Mutations in a minibinder against a Paraburkholderia LprI family protein

A leucine on a helical face of the target, a lysozyme inhibitor LprI family protein from Paraburkholderia, marks the spot where both helices of a 72-residue minibinder rest. All structures and effects described here are computed rather than measured, with each outcome drawn from a comparison of predicted interfaces.

Target sequence: MPVTKLIFLSLRNIASTIFLVMASYSAYASTIYSVPFDYKRATPTNIYFSGKTEAEISRFCKTQSHASQADVDACAHRDFEKASAELLKRASEVGNAYKSGDVELEENGQPTAGPYFLKSMAAWADFRDAACYAETYALGEASSRYVEFWDCMTRITKALTNELSSPKD

Starting binder: EMSDEEIEDIMFILLEMMQDLHKAADDIEDDDPDDDDDNPFTREAIREVESALKFVQEMFEQFLEIRAEQSR

Modelled complex:
């Protein structure tokens, strides 16, 4: 008689323990799948500054008179947008030069350079994004951390533009 | 889905389009190099080129992501 009650109590405790473990695991899994902000979903700055001319925006971002934190973030984001456009302009020049030179390499049955240039650009973009998320999140909950993100993106993007523009000699 | 070669071909087409659009912008500016006031036809033409550039640049960046994912 006492043995059957003890077995029943043990089975009930095991079921409760399994339920608590499953509930704890679900809460832990939820926090694991949190993602950083997606900078590619940020509002384009031409939309943020809608109704202003380029000259008006440039003057505002230079002076930042009465700028909110959102305004300061948007000015830094705009700097990155401009740096990215400059990089892609230079990358089009370099990429087309490689493609032009690849005609002779292909005719001679040799490996081409163009595909490696595109691979290098892709790998670089992954590096830049990861590095800037790391720098940004190392700041914790600082109010300026998104300005620091965009500034990081701008610096690394300009560094590649400079590398692609440097004489090799 | 798409082969590496198909992705690369598209990416080079996009780079060529960027270069052509930048040349077009330069040619428009050469028609009116010293004017501080906007010519309405020049302003509209530049706006169209800039819009096309933004679209092509966004597509190229999407293909950079696709290329990176396939290289793993």
């Amino acid at each position: 008689m006492p043995v059957t009650k003890l077995i029943f109590l043990s089975l009930r405790n095991i079921a409760s323990t399994i339920f608590l473990v499953m509930a704890s695991y679900s809460a832990y899994a939820s926090t694991i799948y949190s993602v950083p902000f997606d900078y590619k979903r940020a509002t384009p700055t031409n939309i943020y500054f809608s109704g202003k001319t380029e000259a008006e925006i440039s003057r505002f971002c230079k002076t930042q008179s009465h700028a909110s934190q959102a305004d300061v973030d948007a000015c830094a984001h705009r700097d990155f947008e401009k740096a990215s456009a400059e990089l892609l302009k230079r990358a089009s020049e370099v990429g087309n030069a490689y493609k032009s030179g690849d005609v002779e390499l292909e005719e001679n049955g040799q490996p081409t350079a163009g595909p490696y240039f595109l691979k290098s650009m892709a790998a670089w973009a992954d590096f830049r994004d990861a590095a800037c998320y790391a720098e940004t999140y190392a700041l914790g909950e600082a109010s300026s951390r998104y300005v620091e993100f965009w500034d990081c993106m701008t610096r690394i993007t300009k560094a590649l533009t400079n590398e692609l523009s440097s004489p090799k000699d | 889905e798409m082969s590496d070669e198909e992705i690369e071909d598209i990416m080079f087409i996009l780079l060529e389009m960027m270069q052509d659009l930048h040349k077009a912008a330069d040619d428009i500016e050469d028609d009116d190099p010293d004017d501080d006031d906007d010519n309405p036809f020049t302003r509209e033409a530049i706006r169209e080129v800039e819009s096309a550039l933004k679209f092509v640049q966004e597509m190229f960046e999407q293909f950079l992501e696709i290329r990176a994912e396939q290289s793993r």

That leucine, target Leu88, meets Met18 of binder helix 1 and Gln57, Phe60 and Glu61 of binder helix 2. Nearby, target Leu118 meets binder Glu8, Met11, Phe12 and Phe60. Each trial is made from and compared with the baseline, the best design up to that point.

Trial 1. F60T is predicted to destabilize the complex severely. In the baseline, Phe60 on helix 2 lies against target Leu88 and Leu118, whereas the threonine variant cannot be placed reliably on the target. A small, polar side chain probably fails to cover these nonpolar residues. Phe60 is retained.

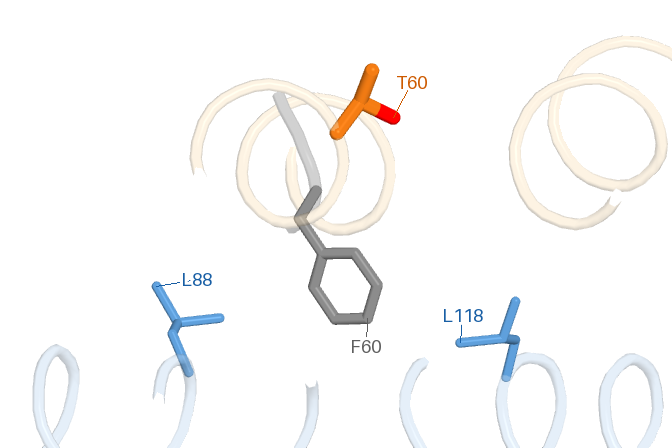
F60T beside target Leu88 and Leu118, with the old side chain in gray, the new one in orange and target residues in blue. Only one of the repeated predictions is pictured each time, with dashes for its possible hydrogen bonds; a bond that most other predictions lack is treated as absent in the text.

Trial 2. M18F ranks about level with the baseline. Met18 on helix 1 touches target Leu88 and Ser92, and phenylalanine keeps both while reaching Lys89. However, the binder shifts, and its Glu61 loses a hydrogen bond to target Ser84 and contact with Leu88. Gains and losses may cancel, and the mutation is not kept.

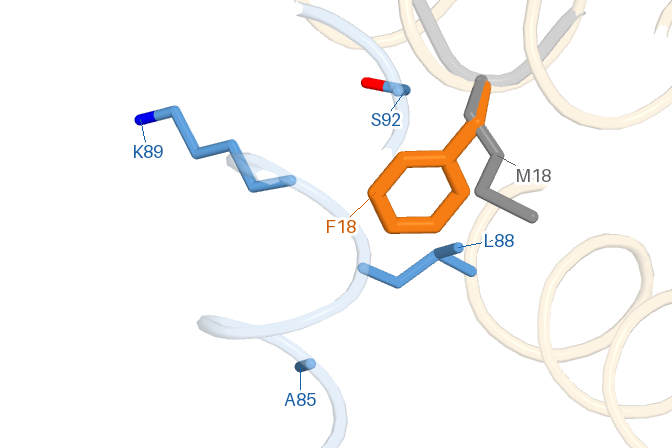
M18F near target Leu88, Lys89 and Ser92, with the old binder overlaid on the new pose.

Trial 3. For E65D, the predicted effect is neutral. Glu65 on helix 2 rests against target Lys40 and forms a salt bridge with it. The shorter aspartate gives up the packing but preserves the bridge, suggesting that either acid can serve here. The baseline is unchanged.

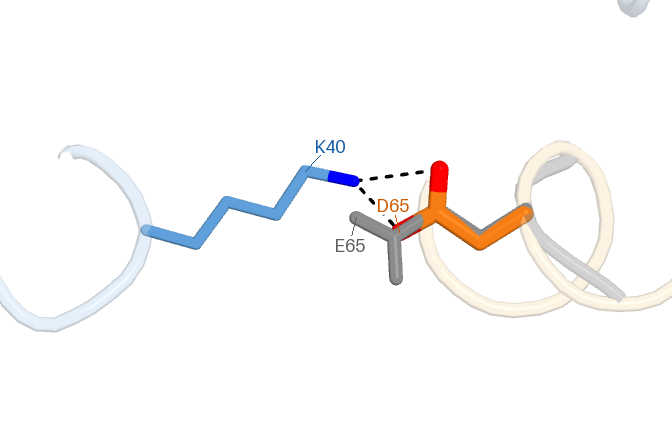
E65D next to target Lys40.

Trial 4. Q57E+F63Y+E65D+A68R, all on helix 2, is predicted to stabilize the complex. Ala68 only grazes target Ala122 and Asp126, whereas Arg68 extends along Ala122, Ala125 and Asp126 and forms salt bridges with Asp126 and Asp129, despite approaching the like charge of target Lys40. Glu57 keeps target Leu88 but leaves Ala85, Asp65 still pairs with Lys40, and position 63 has no stable target contact in either form. The binder shifts, drawing its Phe60 away from target Leu118 and its Arg67 away from target Lys119 and Ala122. The new salt bridges are a plausible source of the gain, but no variant isolates A68R. All four mutations enter the baseline.

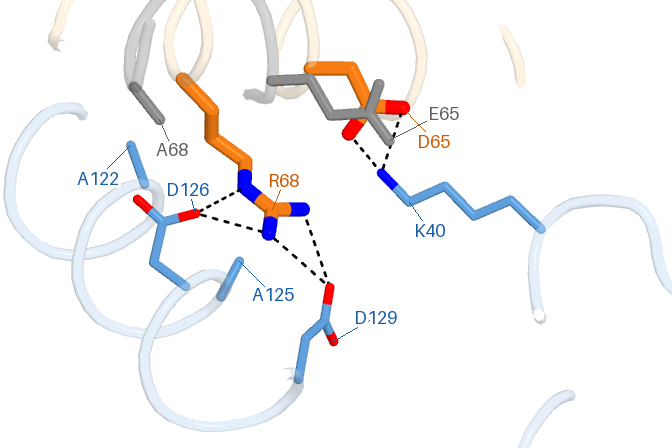
A68R and E65D with target Lys40, Ala122, Ala125, Asp126 and Asp129.

Trial 5. R67Y has a positive predicted effect. Arg67 on helix 2 only skims target Lys119 and Ala122, while tyrosine settles against Leu118, Lys119 and Ala122 and hydrogen-bonds to Lys119. The pose adjusts, and binder Glu8 gains a salt bridge to the same lysine. A neutral ring with a hydroxyl probably suits this partly nonpolar patch better than a positive charge beside a lysine. Tyr67 is carried forward.

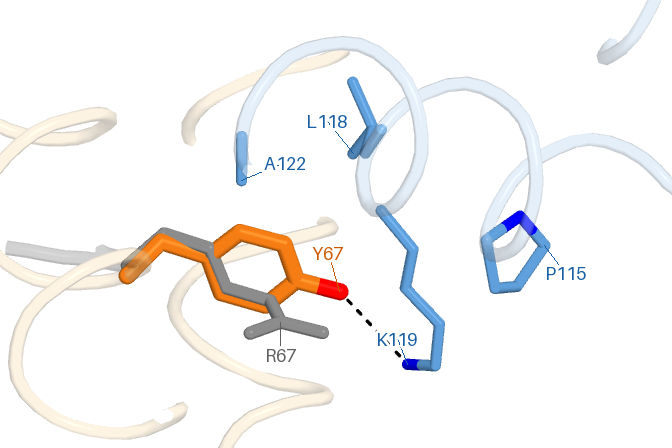
R67Y with target Pro115, Leu118, Lys119 and Ala122.

Trial 6. E57L+L64F+Y67H+R68K ranks far worse. In the baseline, these helix 2 residues reach target Leu88 (Glu57), Met121 and Ala122 (Leu64), the Lys119 patch (Tyr67), and Asp126 and Asp129 (Arg68). The variant has no dependable predicted placement. Phenylalanine may crowd position 64, and histidine and lysine may not reproduce the earlier polar contacts, but these causes cannot be separated. The set is discarded.

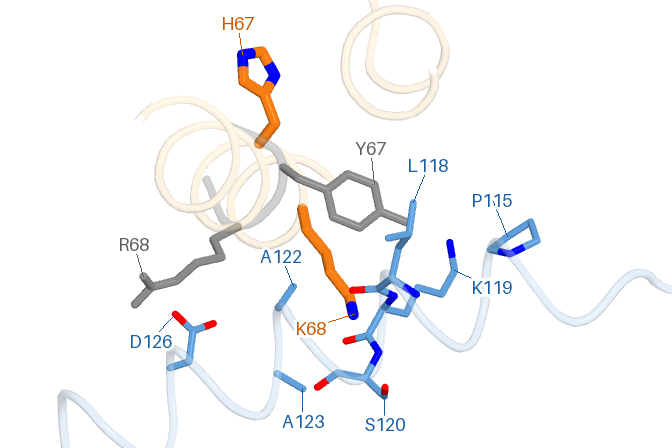
R68K and Y67H near target Leu118, Lys119, Ala122 and Asp126, with the variant overlaid on the earlier pose.

Trial 7. M18I leaves the ranking essentially unchanged. Isoleucine touches target Leu88 and Ser92 as methionine does, so a branched nonpolar side chain appears acceptable here. As the binder shifts, its Glu57 gains target Ala85 and its Leu64 loses target Met121. Met18 stays.

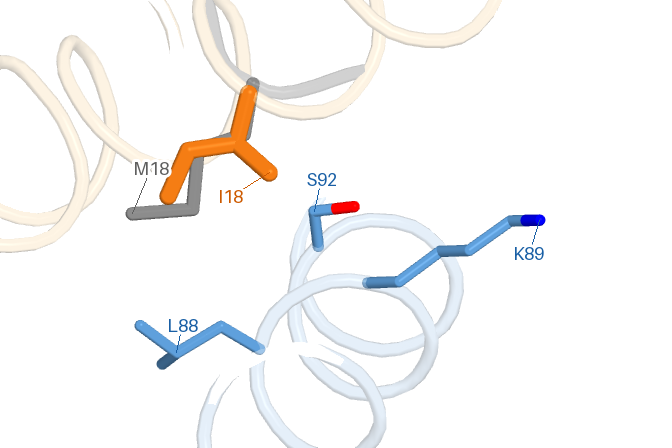
M18I near target Leu88, Lys89 and Ser92, with the old binder overlaid on the new pose.

Trial 8. E61W is predicted neither to stabilize nor to destabilize the complex. Glu61 on helix 2 lies against target Leu88, and tryptophan adds contact with target Trp124. Binder Glu57 and Phe60 also gain target Ala85 and Met121, respectively. The contacts do not explain why this extra packing brings no benefit. The mutation is not adopted.

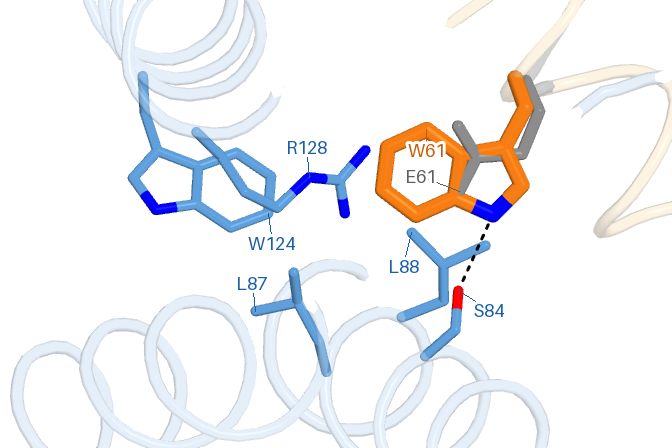
E61W near target Ser84, Leu88 and Trp124, with the old binder overlaid on the new pose.

Trial 9. The predicted effect of F60E is strongly negative. Phe60 covers target Leu88 in the baseline, and with glutamate the binder finds no reliable pose. Burying a carboxylate against leucine is likely to be costly. Together with F60T, this suggests that the position needs nonpolar bulk, and Phe60 remains.

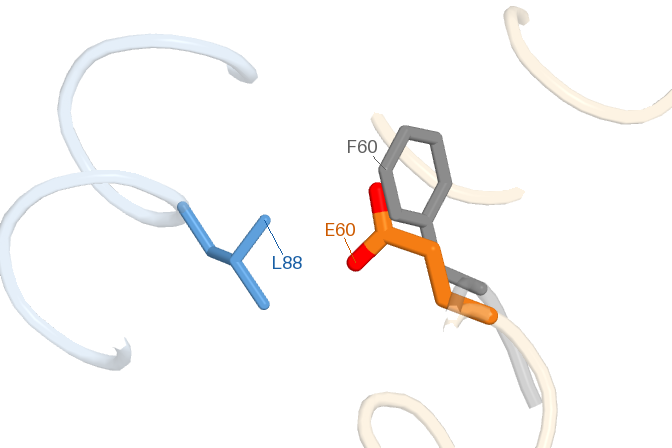
F60E beside target Leu88, with the variant overlaid on the earlier pose.

Trial 10. Q19K ranks about the same as the baseline. Gln19 on helix 1 touches target Asn96 and hydrogen-bonds to it. Lysine keeps the contact without the bond, while a backbone hydrogen bond appears between binder Leu15 and Asn96, perhaps in compensation. Gln19 is retained.

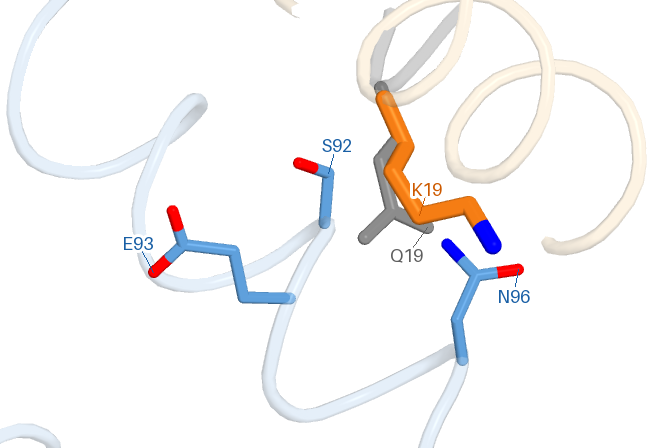
Q19K with target Ser92, Glu93 and Asn96.

Trial 11. L15A+E16H+E57F+R72Y is predicted to destabilize the complex greatly. On baseline helix 1, Leu15 touches target Ser92 and Glu16 brushes target Asn96. Glu57 meets target Leu88, and Arg72, in the binder's terminal loop, forms a salt bridge with target Asp126. The variant cannot be positioned with confidence. Loss of the leucine's bulk or the arginine's charge could contribute, but neither is tested alone. None of the mutations is kept.

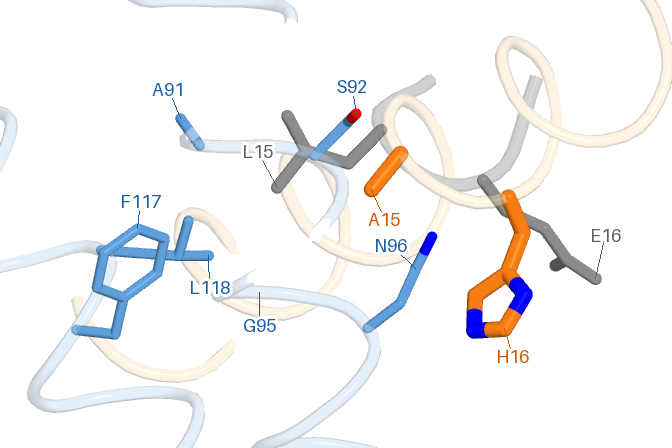
L15A and E16H near target Ser92, Gly95 and Asn96, with the variant overlaid on the earlier pose.

Trial 12. S51A has no appreciable predicted effect. Neither serine nor alanine at this helix 2 position makes lasting contact with the target, which probably accounts for the tolerance. Binder Leu64 loses target Met121 without evident cost. The baseline stands.

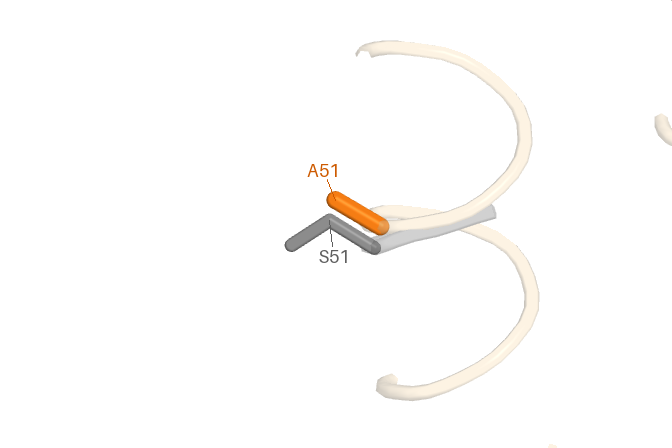
S51A, with no target residue near enough to be drawn.

Trial 13. With F12M+M18I+H22N+E61W, the ranking holds roughly steady. On helix 1, Met12 keeps the phenylalanine's contacts with target Gly95, Lys99 and Leu118 but loses Gly114. Ile18 still meets target Leu88 and Ser92, and Asn22 still meets Lys89. On helix 2, Trp61 again adds target Trp124, while Glu57 gains Ala85 and Phe60 gains Met121. Binder Glu16 also forms a salt bridge with target Lys99. The replacements seem largely to fill the original roles, although opposing effects could be hidden. They are not carried forward.

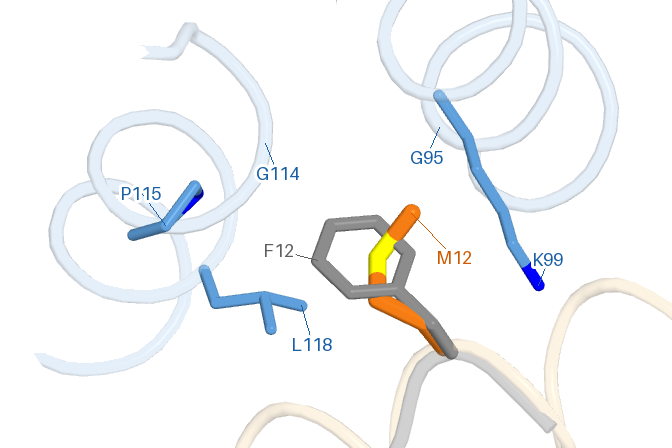
F12M with target Gly95, Lys99, Gly114 and Leu118.

Trial 14. E8R+L15A+E16W+K54I ranks worse. Arg8 on helix 1 still lies against target Pro115 and Leu118 but lacks the glutamate's salt bridge to Lys119. Ala15 keeps target Ser92 and adds a backbone hydrogen bond to Asn96, which position 16 only grazes before and after. Position 54 on helix 2 loses a marginal contact with target Asn46. Elsewhere, binder Tyr67 loses its hydrogen bond to Lys119 and Met18 leaves target Leu88, although Arg68 gains a hydrogen bond to the backbone of target Ala125. Charge reversal beside Lys119 and reduced bulk at position 15 are both plausible causes. The set is rejected.

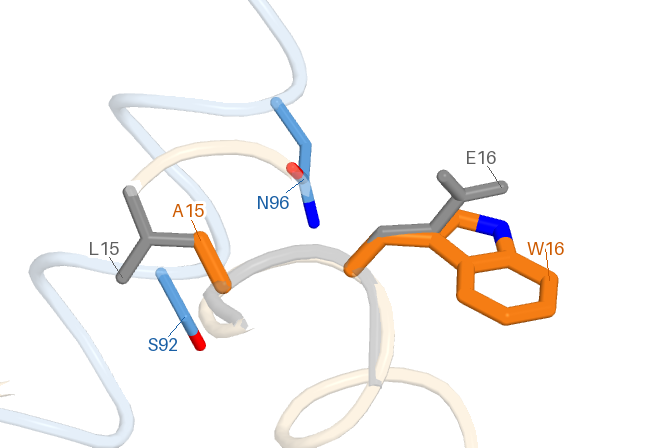
L15A and E16W near target Ser92 and Asn96, with the old binder overlaid on the new pose.

Trial 15. L15Y is neutral in its predicted effect. Where leucine touches target Ser92, tyrosine also spreads over Ala91, Gly95, Phe117 and Leu118 and makes a backbone hydrogen bond to Asn96. Binder Gln19 gains target Ser92 and Glu93, while Leu64 loses target Met121. Why the broader footprint yields no gain is unclear from the contacts. Leu15 stays.

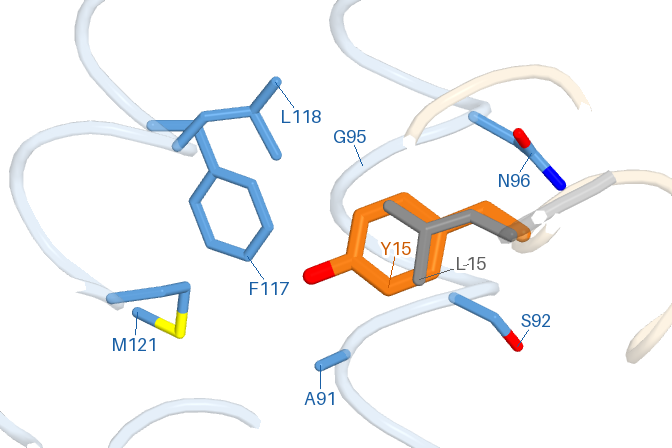
L15Y with target Ala91, Ser92, Gly95, Asn96, Phe117 and Leu118.

The best design overall is that of trial 5, which carries Q57E+F63Y+E65D+R67Y+A68R and ranks better than the starting binder.

Final binder: EMSDEEIEDIMFILLEMMQDLHKAADDIEDDDPDDDDDNPFTREAIREVESALKFVEEMFEQYLDIYREQSR

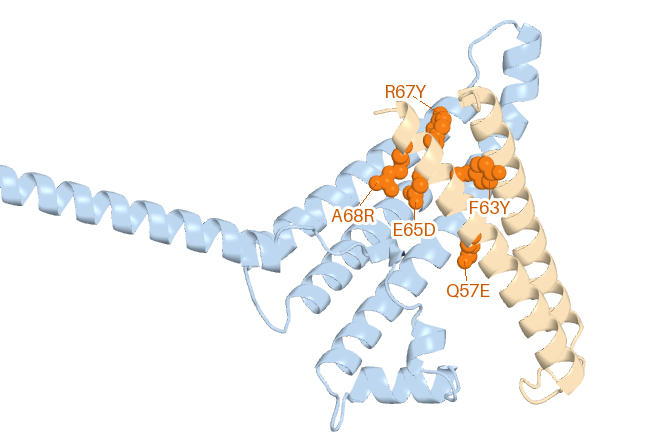
The final complex, with the target in pale blue, the binder in pale orange and side chains that differ from the start as orange spheres.

For this target, the predictions favor nonpolar cover over its Leu88 and Leu118, bordered by complementary charges. Binder Met18 and Phe60 cover Leu88, Met11 and Phe12 cover Leu118, and Leu64 sits on target Met121 and Ala122. Single mutations give the clearest support to a large hydrophobic residue at position 60 and to tyrosine over arginine at 67. Less directly, the results favor arginine at 68 facing target Asp126 and Asp129, and an acid at 8 facing target Lys119. Either acid at 65 pairs with target Lys40, and binder Arg72 also pairs with Asp126.

Binder positions 18, 19, 51 and 61 tolerate the replacements tried, and extra aromatic contact at 15, 18 or 61 brings no predicted gain. The predictions argue most firmly against a small polar or acidic residue at 60. They also suggest caution with alanine at 15, a positive charge at 8, and replacing Leu64, Tyr67 and Arg68 together, although each of these is seen only alongside other mutations.